Scientist: A histidine stands out in this site, the kind of residue that HPt domains use to relay phosphoryl groups. The target is the HPt domain-containing protein of a BD1-7 clade bacterium: MTQPTVDDLALKELRAIMGEDFQLLVDTFVQDSQVRIESIKQAIEGLDAEALRVAAHSFKGSALNLSAGKLTELCRQLEQKGRDGTLEGAAQILMDIRTEYDAVRAHLRAE

The binder is a nanobody, numbered sequentially along its chain, and it starts as: QVQLQESGGGLVQAGGSLRLSCAASGNVDYSLIMGWYRQAPGKEREFVAAILVVGSTRYADSVKGRFTISRDNAKNTVYLQMNSLKPEDTAVYYCASGFKHYWGQGTQVTVSS

Colleague: That histidine is the target's H57, on a mostly helical surface. Every structure and binding effect here is computed, so treat each as a plausible estimate that nobody has measured.

Scientist: The first round mutates the binder's CDR2 and CDR3 with V53→H + S56→H + G98→S + K100→Y. What happens?

Colleague: Predicted binding is much weaker. Originally, S56 hydrogen-bonds to target D21 and K100 forms a salt bridge with target E13. Tyrosine cannot supply that charge, but the variant has no reliable pose, so the cause stays open.

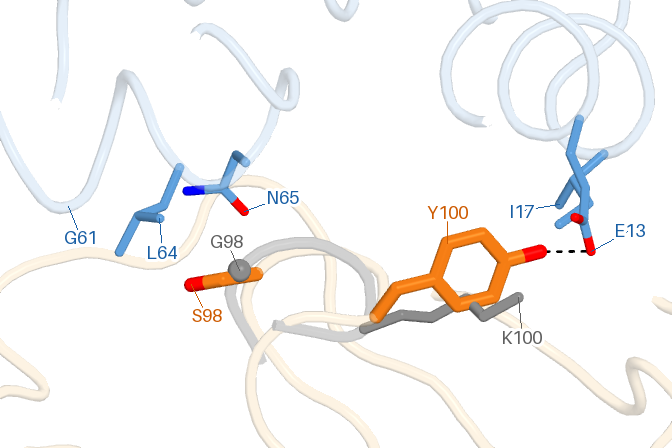
K100→Y and G98→S near target E13, L64 and N65, with old side chains gray, new ones orange and target residues blue. These views use one predicted model apiece and draw its polar contacts as dashes; the text goes by what most predictions agree on, which may be fewer bonds.

Scientist: What about Y30→T + L32→F in CDR1?

Colleague: The predicted effect is positive, and this becomes the baseline. Y30 gives up its hydrogen bond to target D32, while T30 settles against target S58, G61 and S62 and bonds to N65 through the backbone. F32 keeps the leucine's contacts with target F29, S62 and N65 and also reaches T28 and D32. The smaller residue may make room for the new ring, though their contributions can't be separated.

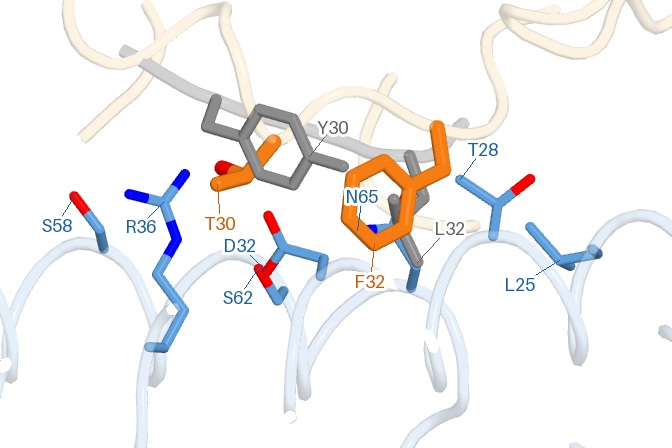
L32→F and Y30→T beside target T28, D32, S58, S62 and N65.

Scientist: On that baseline, how does S31→A in CDR1 + V54→T in CDR2 fare?

Colleague: It is inferior by the score. Position 31 only grazes target N65 either way. T54 gains contact with target L24, while the binder's I33 loses target L25, perhaps a poor trade of hydrophobic packing.

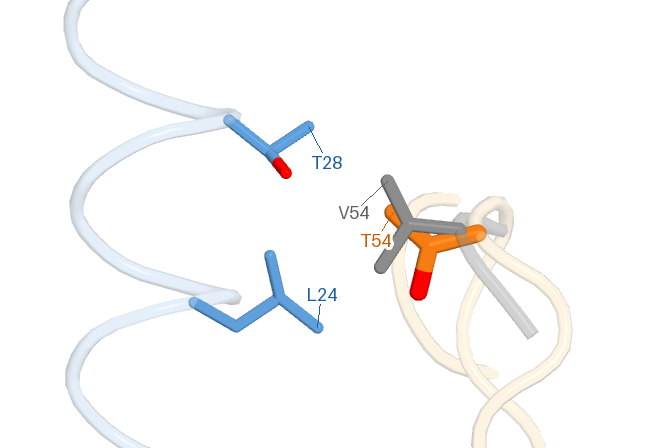
V54→T near target L24 and T28.

Scientist: And S31→A + R58→Q, the latter in CDR2?

Colleague: That is predicted to be neutral, so the baseline stays. R58 hydrogen-bonds to the target backbone at I17 and M18. Q58 keeps the M18 bond, packs against both residues and adds a hydrogen bond to target D21. A neutral amide seems able to stand in for arginine here.

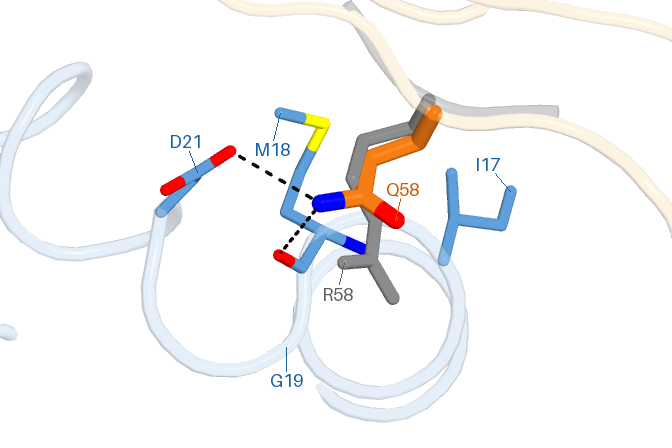
R58→Q beside target I17, M18 and D21.

Scientist: What does S56→R + G98→Y do?

Colleague: Predicted affinity is far lower. R56 replaces serine's hydrogen bond to target D21 with a salt bridge, and Y98 reaches target G61 and L64. Elsewhere, though, the binder's D29 loses its salt bridge to target R36, and T30 leaves target G61. The added bulk may shift CDR1.

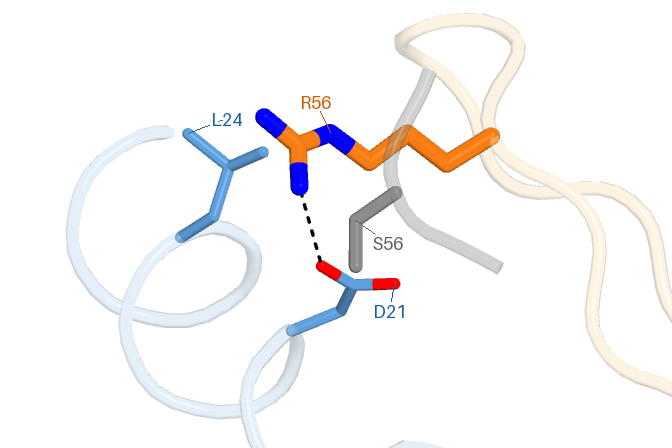
S56→R near target D21 and L24.

Scientist: Take S31→N + F32→H + T57→V + F99→I, across all three loops.

Colleague: The predicted effect is strongly negative. Of the phenylalanine's broad patch, H32 retains only target N65. I99 still touches target A10 and L14 but loses E13 and I17, while positions 31 and 57 remain marginal. Giving up both phenyl rings plausibly costs too much nonpolar packing.

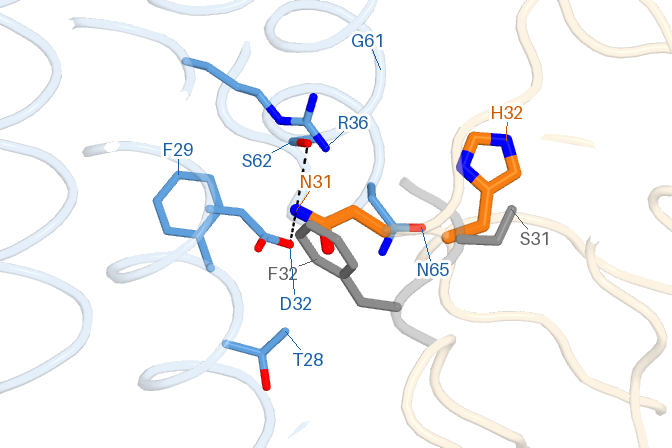
F32→H and S31→N near target T28, F29, D32, S62 and N65.

Scientist: How about D29→Y + F32→L + V54→T + H101→Y?

Colleague: Predicted binding weakens sharply. In CDR1, Y29 forfeits the salt bridge to target R36 and finds no stable partner, while L32 loses target T28, D32 and the backbone bond to N65. T54 hardly touches anything, and Y101 in CDR3 rests on target L64 as histidine does. The visible damage lies mainly in CDR1.

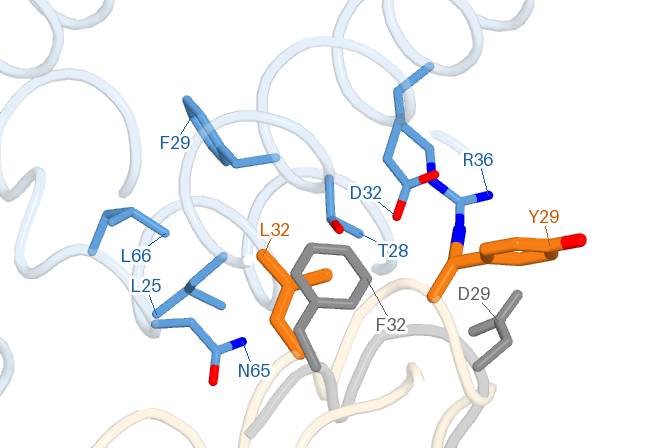
F32→L and D29→Y near target T28, F29, D32, R36 and N65.

Scientist: What comes of I33→M + A50→L + V53→T + G98→L?

Colleague: It is far inferior by the score. In the baseline, CDR1's I33 packs against target M18 and L25, while A50, V53 and G98 just skim the surface. Larger side chains might crowd the interface, but without a trustworthy pose that is conjecture.

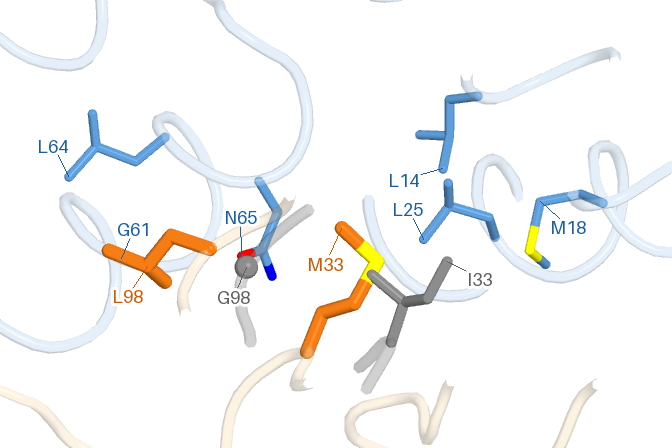
I33→M and G98→L near target M18, L25, L64 and N65.

Scientist: And D29→E + F32→Y + S56→Y + R58→K?

Colleague: The set is predicted to be highly deleterious. Y32 actually adds hydrogen bonds to target D32 and S62, and K58 forms a salt bridge with target D21. But E29 swaps the bridge to target R36 for a hydrogen bond to S58, and Y56 loses serine's bond to D21. New polar contacts may not repay the cost of shedding water.

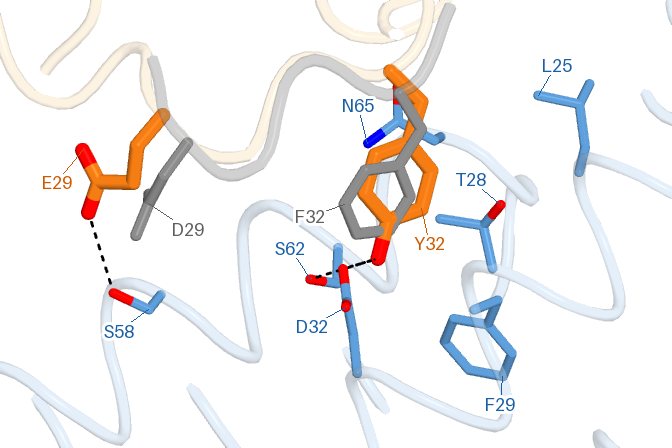
F32→Y and D29→E near target F29, D32, S58, S62 and N65.

Scientist: What is the result of V53→T + S56→K + H101→W + Y102→R?

Colleague: Much lower predicted affinity. K56 touches target D21 without a hydrogen bond or salt bridge, and T53 has no lasting contact. In CDR3, W101 stays on target L64, but R102 loses it. A charged side chain is probably a poor substitute for a ring against that leucine.

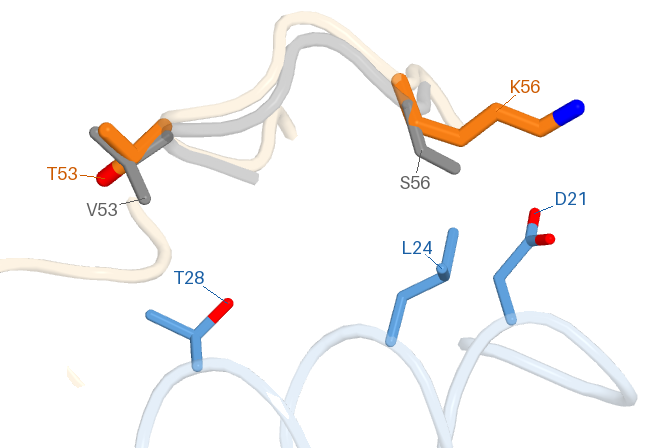
S56→K and V53→T near target D21, L24 and T28.

Scientist: Suppose the mutations are D29→Y + F32→L + V53→T + R58→K.

Colleague: Then predicted binding is weaker. Y29 trades the bridge to target R36 for packing on H57 and G61, and K58 pairs with target D21. Meanwhile L32 loses target T28 and D32, and the binder's T30 slips off target G61 and S62. The gains apparently don't cover those CDR1 losses.

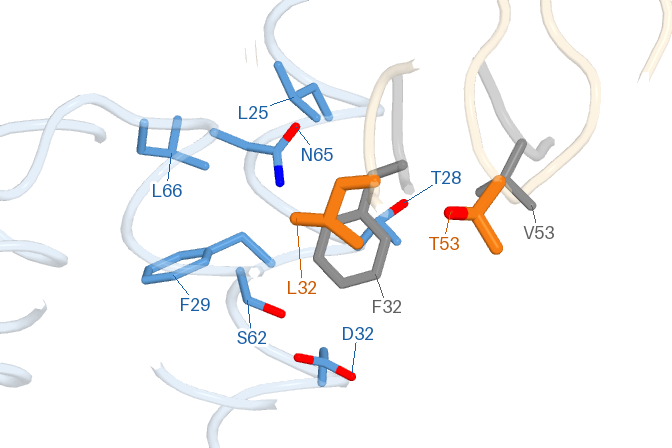
F32→L and V53→T near target L25, T28, F29 and D32.

Scientist: What about G98→H + K100→R, both in CDR3?

Colleague: Their predicted effect is very negative. R100 preserves the salt bridge to target E13, and H98 gains packing on target G61 and L64. The binder's D29 loses target R36 and T30 loses target G61, but the contacts don't really explain so large a drop or say which mutation causes it.

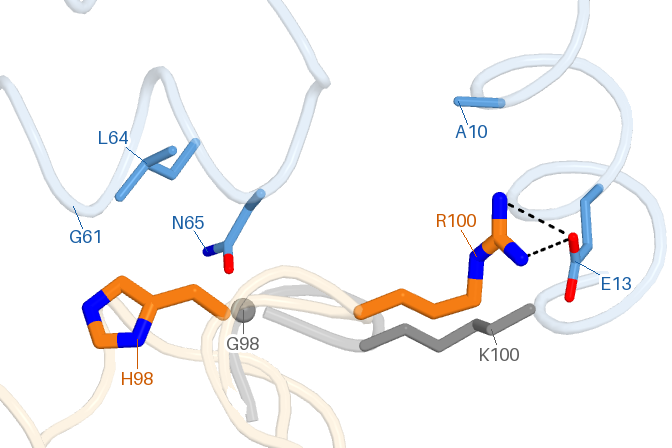
G98→H and K100→R near target E13, G61, L64 and N65.

Scientist: And A50→I + T57→I in CDR2?

Colleague: That pair is predicted to be deleterious. I50 packs on target I17, which alanine only brushes, and I57 remains peripheral. Across the interface, the binder's T30 and F32 both lose target S62. Filling space on one side may tilt the other away.

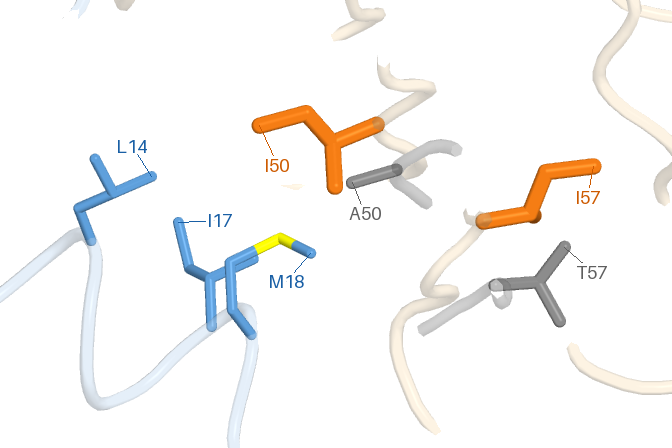
A50→I and T57→I near target L14, I17 and M18.

Scientist: How does I33→F + R58→P + G98→F + F99→S turn out?

Colleague: Predicted affinity falls a long way. No dependable pose emerges, so I can only reason from chemistry. Proline lacks arginine's hydrogen-bond donors for the target backbone, and serine is too small and polar to replace F99 over target A10, L14 and I17.

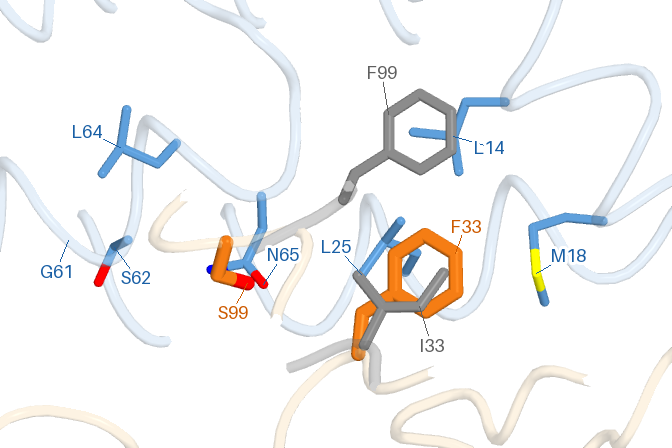
I33→F and F99→S, overlaid on the baseline pose, near target L14, M18, L25 and N65.

Scientist: What does T30→H + F99→D give?

Colleague: A strongly negative predicted effect. H30 adds hydrogen bonds to target S58 and S62, although the binder's D29 loses target R36. D99 abandons the patch formed by target A10, E13, L14 and I17 for a hydrogen bond to S67. A carboxylate probably suits neither those hydrophobic residues nor the acidic E13.

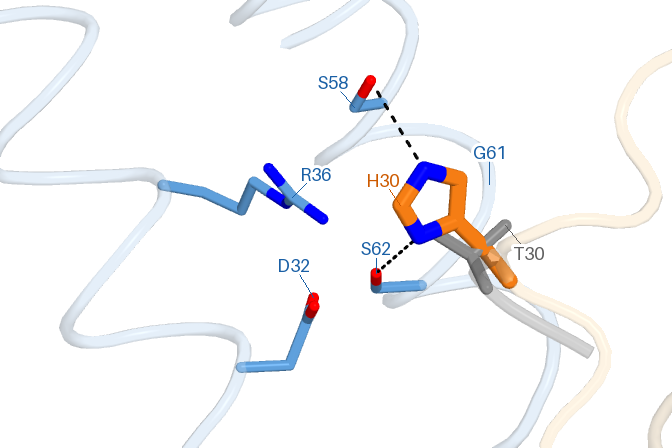
T30→H near target R36, S58, G61 and S62.

Scientist: Consider F32→V + L52→H + R58→D + Y102→F.

Colleague: By the score it is greatly inferior. The pose is too uncertain to read, but valine shrinks position 32, and histidine puts polarity where CDR2's L52 meets target M18, L24 and L25. D58 could also repel target D21.

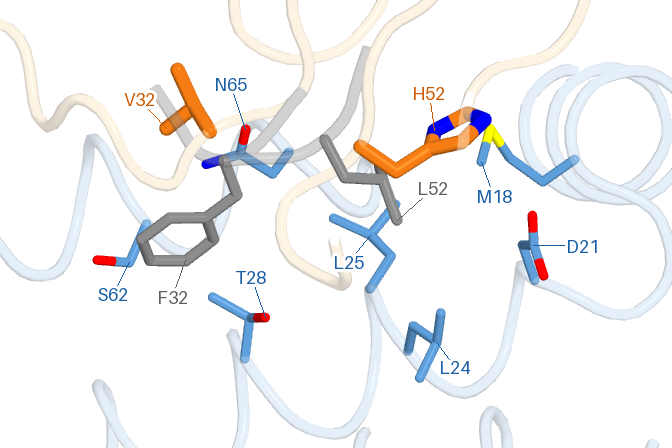
F32→V and L52→H, overlaid on the baseline pose, near target M18, L24, L25, T28 and S62.

Scientist: What happens with S31→N + F32→L?

Colleague: Predicted affinity is lower. N31 is as marginal as serine, while L32 again falls short of target T28 and D32, and the binder's D29 loses target R36. This is the cleanest hint that the ring at 32 matters, although position 31 changes too.

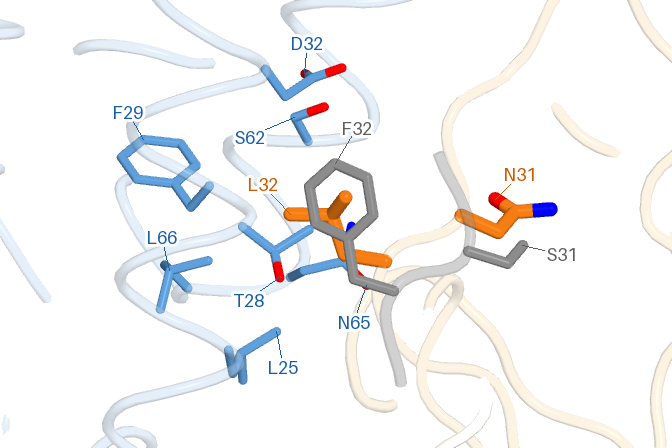
F32→L and S31→N near target T28, F29, D32 and N65.

Scientist: And S31→A + T57→R + R58→Q + G98→H?

Colleague: The combination is predicted to be beneficial and becomes the baseline. Where glycine offers almost nothing, H98 packs on target G61, L64 and N65. Q58 again bonds to target D21 and the M18 backbone, and the binder's Q1 now packs on target H57. A31 stays marginal, and R57 has no steady partner.

Since S31→A + R58→Q is neutral by prediction, adding T57→R + G98→H makes the difference in this background. H98 has the visible contacts, but it fares badly alongside K100→R, so any benefit seems to depend on context.

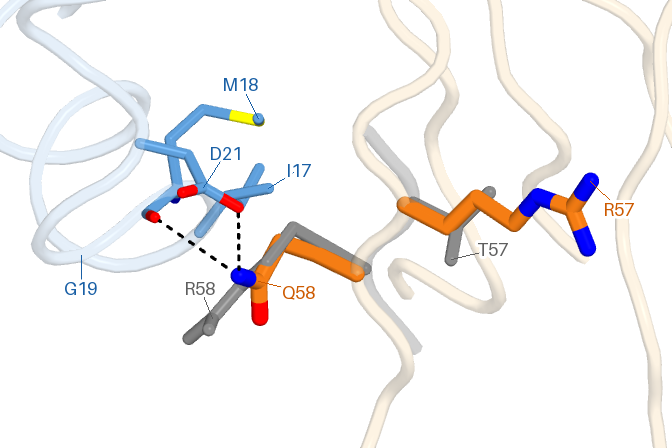
R58→Q and T57→R near target I17, M18 and D21.

Scientist: From there, what does S56→I + H101→N do?

Colleague: Predicted binding is far weaker. I56 reaches target L24 but cannot keep serine's hydrogen bond to D21, and the binder's L52 loses L24. N101 stays on target L64 and bonds to its backbone. Covering an aspartate with a nonpolar side chain is a plausible cause, though not an isolated one.

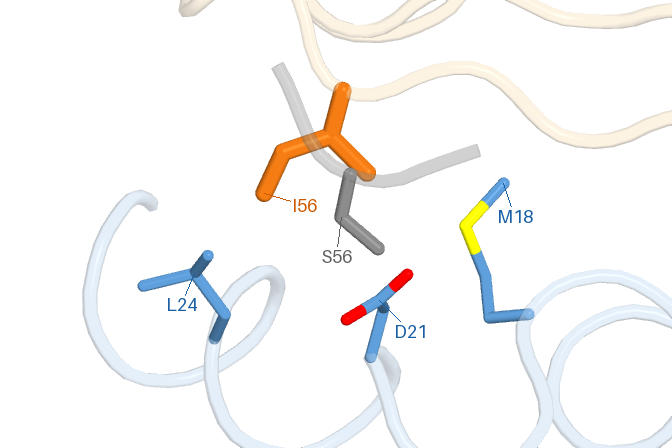
S56→I near target M18, D21 and L24.

Scientist: Which design comes out best overall?

Colleague: The one carrying Y30→T + S31→A + L32→F + T57→R + R58→Q + G98→H. It is far superior to the start by the score, with a confidently predicted interface. Its sequence is: QVQLQESGGGLVQAGGSLRLSCAASGNVDTAFIMGWYRQAPGKEREFVAAILVVGSRQYADSVKGRFTISRDNAKNTVYLQMNSLKPEDTAVYYCASHFKHYWGQGTQVTVSS

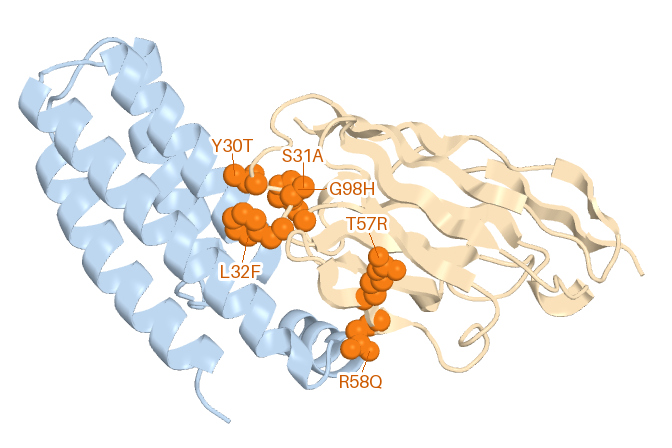
The final complex, with the target pale blue, the binder pale orange and the side chains that differ from the start as orange spheres.

Scientist: So what does this target want from a binder?

Colleague: The predictions favor a closely fitted CDR1: a compact threonine at 30, phenylalanine at 32 against target T28, F29 and D32, and backbone hydrogen bonds from 30, 32 and 33 to target N65. The target's hydrophobic stretch from A10 to L25 takes nonpolar side chains, supplied by the binder's I33, L52, F99 and framework F47.

Around target D21, they favor a small hydrogen-bonding serine at 56, with glutamine or arginine at 58 reaching the nearby backbone. In CDR3, they favor lysine at 100 opposite target E13, and rings at 101 and 102 against target L64, joined by histidine at 98 in a suitable background.

They argue against shrinking F32, putting polar residues at 52 or 99, and enlarging 50 or 56, although all that evidence comes from combined mutations. Be wary, too, of any new contact that costs CDR1 its fit, because here that trade repeatedly accompanies weaker predicted binding.